The surface this binder covers is a patch of strands and loops, edged by a short stretch of helix, where hydrophobic side chains lie among charged ones. It belongs to a cyanophage baseplate Pam3 plug gp18 domain-containing protein from Thorsellia anophelis DSM 18579.

Target sequence: MLKIPLDRDAYFQQSFELSPDYRIQITFRFNSIATDWMIDVFDYHLQRYVAQGVALVVGVPLLWRHPIDYFFLLNDLSGLDIDPFSVNDLANRFEFYVLMKNELKA

The starting design is a helical minibinder of 76 residues: SQEELEKKLEKYLKRVFSMLAGSDDESMVRVVNVAALRIFQEHFPGISKESLIKVINKFSKEFPREAGNLLDYLNN

All structures and binding effects here are computed, and none is measured. Every change is made in the binder, and each candidate is built on and compared with the incumbent, the best design so far.

Met19, in the binder's first helix, rests on the target's Gly59, and Tyr73, in its fourth, on the target's Leu104. True or false: Met19Arg + Tyr73Phe weakens binding? False, it is predicted to strengthen it, and both changes are kept. Arg19 adds a salt bridge to the target's Asp81, while Phe73 holds Leu104 without the hydroxyl. Either could be responsible.

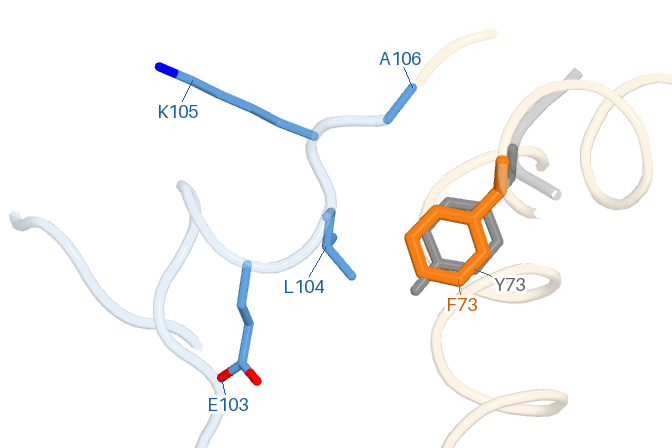
Tyr73Phe near target residues Glu103 to Ala106, with the old side chain gray, the new one orange and the target's residues blue. Only one of the repeated predictions is pictured each time, with dashes for its possible hydrogen bonds; the discussion ignores those that don't recur across predictions.

Val34, in the second helix, touches the target's Leu104, while Asp72, in the fourth, grazes its Ala106. Does Val34Phe + Asp72Phe leave binding better or worse? Neither; it is modelled as about equal, and the incumbent stays. Phe34 reaches the target's Leu99 and Glu103 too, but Phe72 finds no steady partner. More contact need not mean a better design.

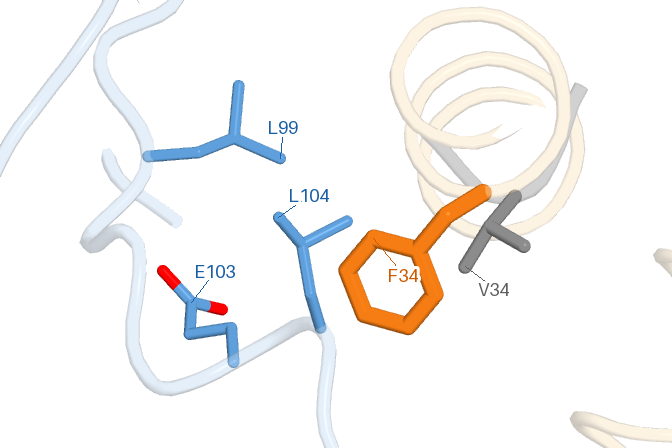
Val34Phe beside the target's Leu99, Glu103 and Leu104.

Arg19 pairs with the target's Asp81 and touches its Gly59. Would Arg19Trp be a step backward? Yes, predicted binding worsens greatly. Tryptophan lies on the target's Val60 and Pro61 instead, and the binder's Arg38 loses its salt bridge. A neutral ring probably cannot replace the charge pairing with Asp81.

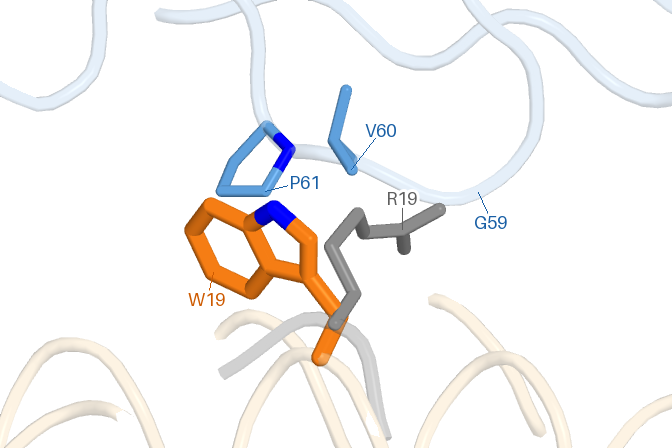
Arg19Trp by the target's Gly59, Val60 and Pro61, with the old binder laid onto the new pose.

Phe73 leans on the target's Leu104. How does Phe73Leu compare with the incumbent? Its computed affinity falls short. The new leucine only brushes the target's Ala106, suggesting that it lacks the ring's reach.

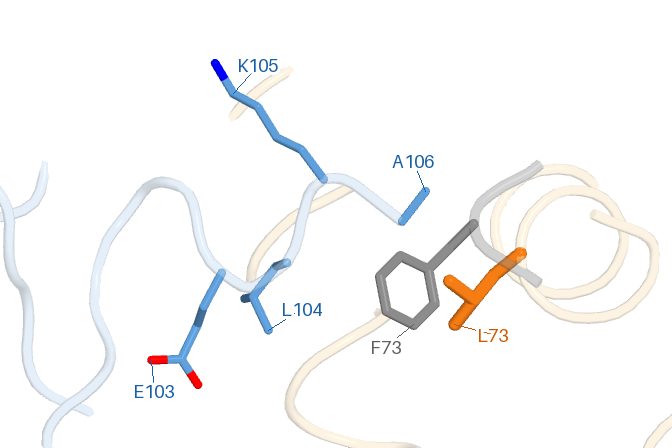
Phe73Leu near the target's Glu103, Leu104, Lys105 and Ala106.

Arg38, in the second helix, touches the target's Met1 and forms both a salt bridge and a backbone hydrogen bond with its Glu103. Is it correct that Arg38Leu outperforms the incumbent? Correct, by a wide predicted margin, and it takes over. Leu38 keeps Met1, and the binder's Arg19 gains a hydrogen bond to the target's Val58 backbone. This spot likely suits a compact hydrophobic side chain better than a long charged one, salt bridge or not.

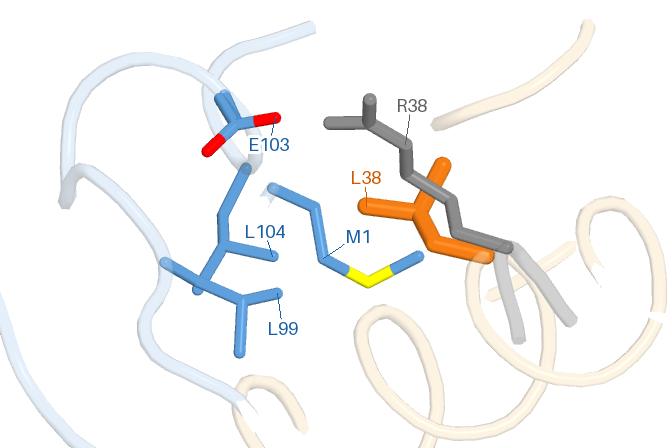
Arg38Leu among the target's Met1, Leu99, Glu103 and Leu104.

Arg19 hydrogen-bonds to the target backbone at Val58 and Asp81, while Leu38 and Glu42 touch the target's Met1. What does Arg19Met + Leu38Arg + Glu42Asp do to binding? It is predicted to impair it severely. Met19 touches only the target's Gly59, Arg38 regains Glu103, and Asp42 stays on Met1. Undoing two earlier changes may explain the loss, leaving Asp42's part unknown.

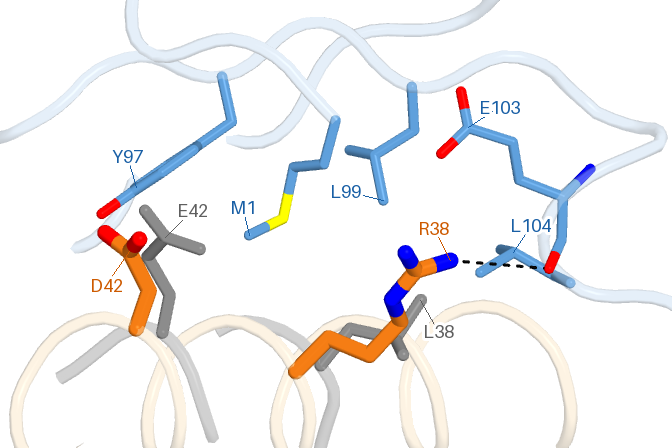
Leu38Arg and Glu42Asp with the target's Met1, Tyr97, Leu99, Glu103 and Leu104.

Ile39 sits on the target's Met1 and Tyr97, Glu42 on its Met1, and the binder's last residue, Asn76, on its Ala106. True or false: Ile39Leu + Glu42Gly + Asn76Leu makes a weaker binder? True, far weaker in the prediction. The complex is too uncertain to read contacts from. Glycine may loosen the second helix, but no single change can be blamed.

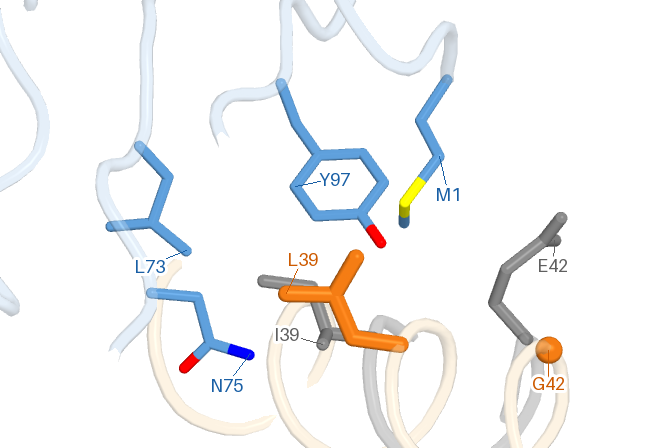
Ile39Leu and Glu42Gly near the target's Met1, Leu73, Asn75 and Tyr97.

Glu42 lies against the target's Met1. Is binding better or worse with Glu42His alone? Worse, as computed. His42 touches the target's Met1 and Tyr97, while the binder's Leu38 slips off Met1. That trade does not clearly explain the decline.

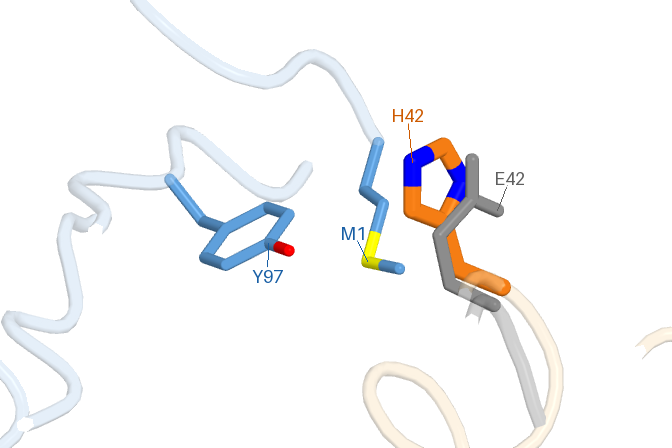
Glu42His beside the target's Met1 and Tyr97.

Ser27, early in the second helix, skims the target's Trp64 and Arg65, and Asn76 touches its Ala106. Would Ser27Asn + Asn76Glu set the design back? Yes, predicted binding drops sharply. Asn27 skims only Trp64 and Glu76 keeps Ala106, but the binder's Val31, Glu42 and Phe73 each lose a contact. Such scattered losses suggest that the whole binder shifts.

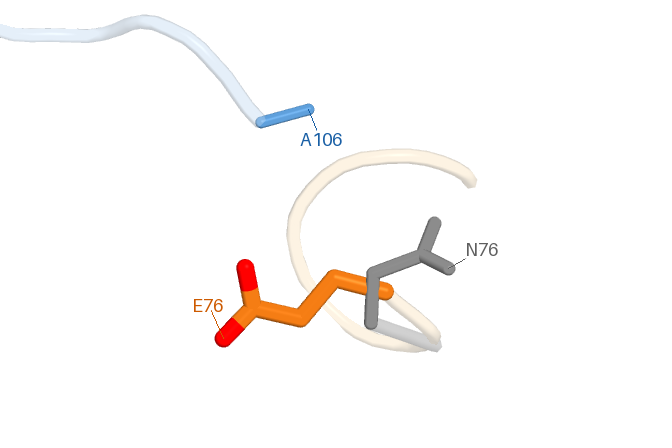
Asn76Glu by the target's Ala106, with the old binder laid onto the new pose.

Asp25, in a binder loop, forms a salt bridge with the target's Arg65, which Ser27 lightly touches. How does Asp25Leu + Ser27Asp measure up? It is expected to bind less well. Asp27 takes over the salt bridge, and Leu25 has no lasting contact. The acid may be better placed in the loop, or the leucine may be left exposed.

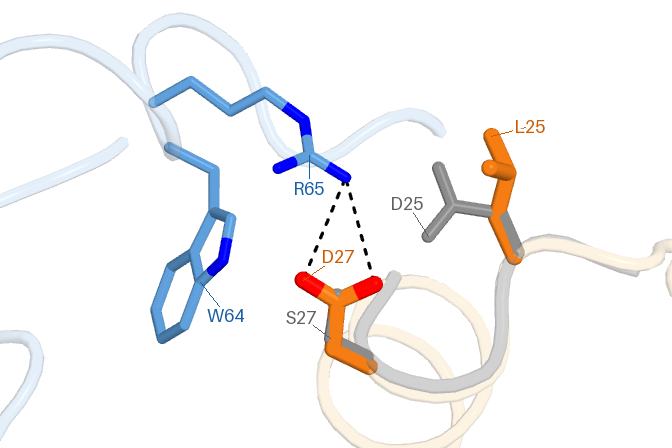
Ser27Asp and Asp25Leu near the target's Trp64 and Arg65.

Val31 nestles among the target's Pro61, Trp64, Phe71 and Leu104, and Val32 also meets Pro61. Is it correct that Val31Leu + Val32Thr beats the incumbent? Incorrect; it is predicted to underperform. Leu31 keeps the same partners, but Thr32 scarcely reaches Pro61, and the binder's Arg30 loses a hydrogen bond to the Leu104 backbone. Extra bulk at 31 or polarity at 32 could be the cause.

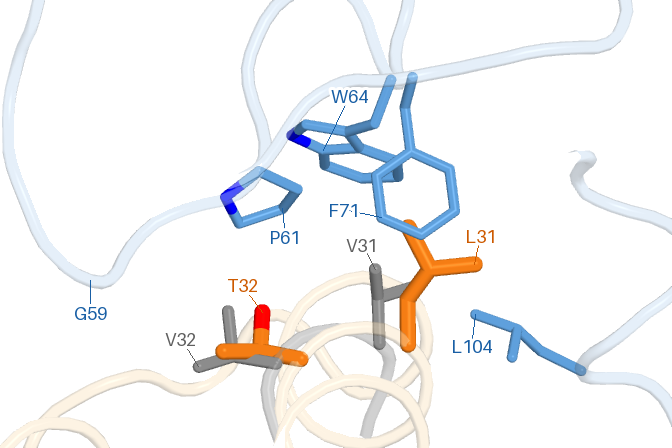
Val31Leu and Val32Thr with the target's Gly59, Pro61, Trp64, Phe71 and Leu104.

Val34 touches the target's Leu104, Glu42 touches its Met1, and His43 hydrogen-bonds to its Glu95. How would you characterise Val34Ile + Glu42His + His43Lys? Predicted binding improves, and all three changes go forward. Ile34 and His42 keep those partners, while Lys43 forms a salt bridge with Glu95. Since Glu42His alone lost ground, the gain probably depends on the new charge pair, the larger Ile34, or both.

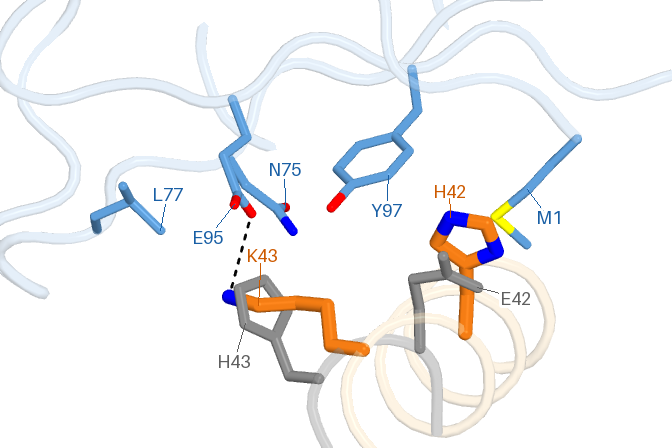
His43Lys and Glu42His near the target's Met1, Asn75, Leu77, Glu95 and Tyr97.

Phe73 now covers the target's Leu104 and Ala106. True or false: Phe73Met weakens binding? True, according to the prediction. Methionine makes only glancing contact with both. As with leucine, being hydrophobic seems insufficient without the broad ring.

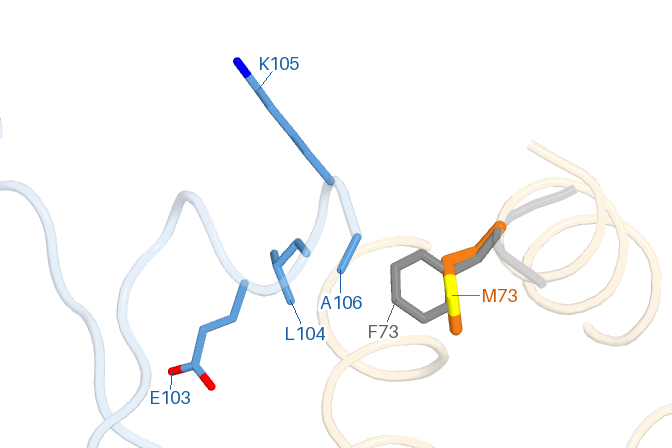
Phe73Met beside the target's Glu103, Leu104, Lys105 and Ala106.

Lys43 pairs with the target's Glu95, and Phe73 rests on its Leu104 and Ala106. Does Lys43Val + Phe73Tyr bind better or worse? Far worse, as modelled. Tyr73 adds contact with the target's Lys105 and a hydrogen bond to its Glu103 backbone, but Val43 merely grazes its Tyr97. The lost salt bridge is a plausible cause, though the hydroxyl may cost something too.

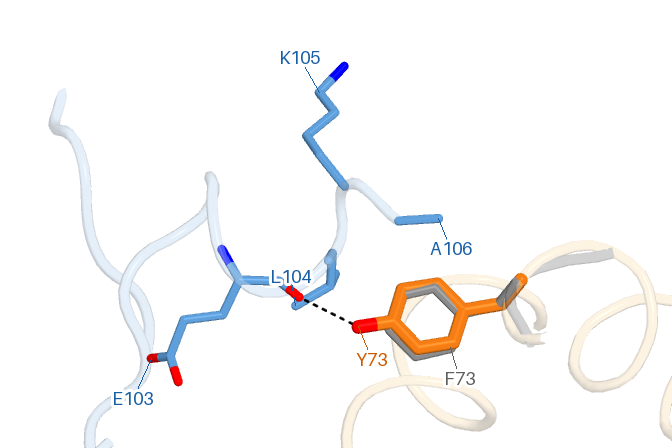
Phe73Tyr beside the target's Glu103, Leu104, Lys105 and Ala106.

In the second helix, Met28 lies on the target's Pro61 and Ala35 on its Phe71. Would Met28Leu + Ala35Ile be a step backward? Yes, a large one in predicted binding, and no reliable pose emerges. Isoleucine may not fit where alanine sits close to the target, though the changes are not tested separately.

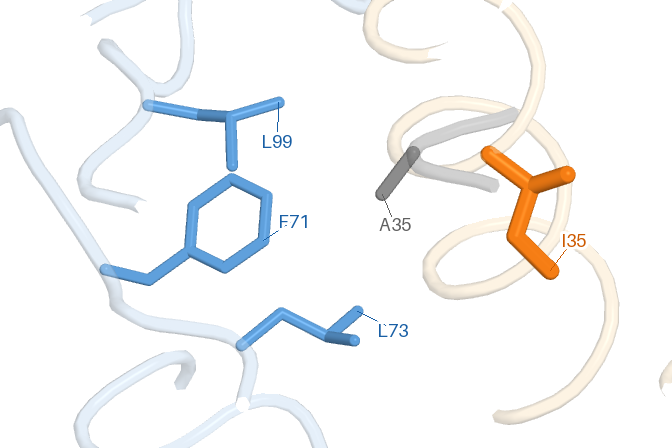
Ala35Ile near the target's Phe71, Leu73 and Leu99, with the candidate laid onto the earlier design's pose.

Arg19 bonds to the target backbone at Val58 and Asp81, and Val31 fills the space between the target's Pro61, Trp64, Phe71 and Leu104. How does Arg19Lys + Val31Gln compare with the incumbent? Its computed affinity falls far short. Lys19 touches Asp81 without those hydrogen bonds, and Gln31 loses Pro61 and Phe71. Charge alone may not replace arginine's forked hydrogen-bonding group, and a polar amide probably suits this hydrophobic cluster poorly.

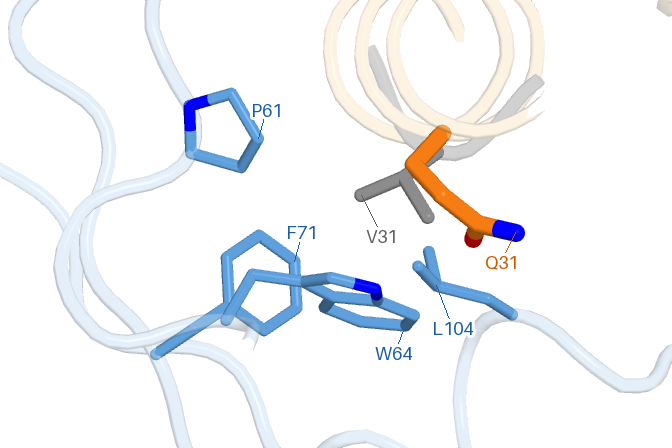
Val31Gln among the target's Pro61, Trp64, Phe71 and Leu104.

The best design overall carries Met19Arg + Val34Ile + Arg38Leu + Glu42His + His43Lys + Tyr73Phe. It has a confidently modelled interface and is predicted to bind far better than the start.

Final sequence: SQEELEKKLEKYLKRVFSRLAGSDDESMVRVVNIAALLIFQHKFPGISKESLIKVINKFSKEFPREAGNLLDFLNN

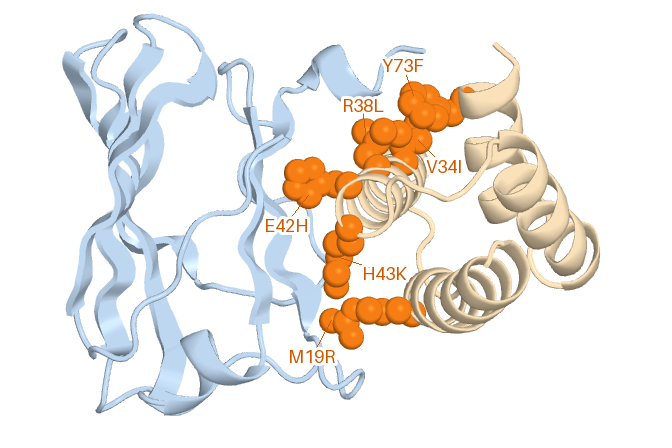
The final complex, with the target pale blue, the binder pale orange and side chains that differ from the start as orange spheres.

The predictions favor a hydrophobic face on the binder's second helix. Val31 meets the target's Pro61, Trp64, Phe71 and Leu104, flanked by Met28, Val32, Ile34 and a small Ala35. Further along, Ile39 covers the target's Met1, Leu73 and Tyr97, and position 38 prefers leucine to arginine. From the fourth helix, phenylalanine at 73 covers the target's Leu104 and Ala106.

Around this core, the predictions favor complementary charges: the binder's Arg15 and Arg19 at the target's Asp81 and nearby backbone, Asp25 at its Arg65, and Lys43 at its Glu95. They argue against tryptophan at binder position 19 and against leucine or methionine at 73. Less firmly, because these changes came with others, they discourage polar side chains at 31 or 32, bulk at 35, glycine at 42 and removing the charge at 25 or 43.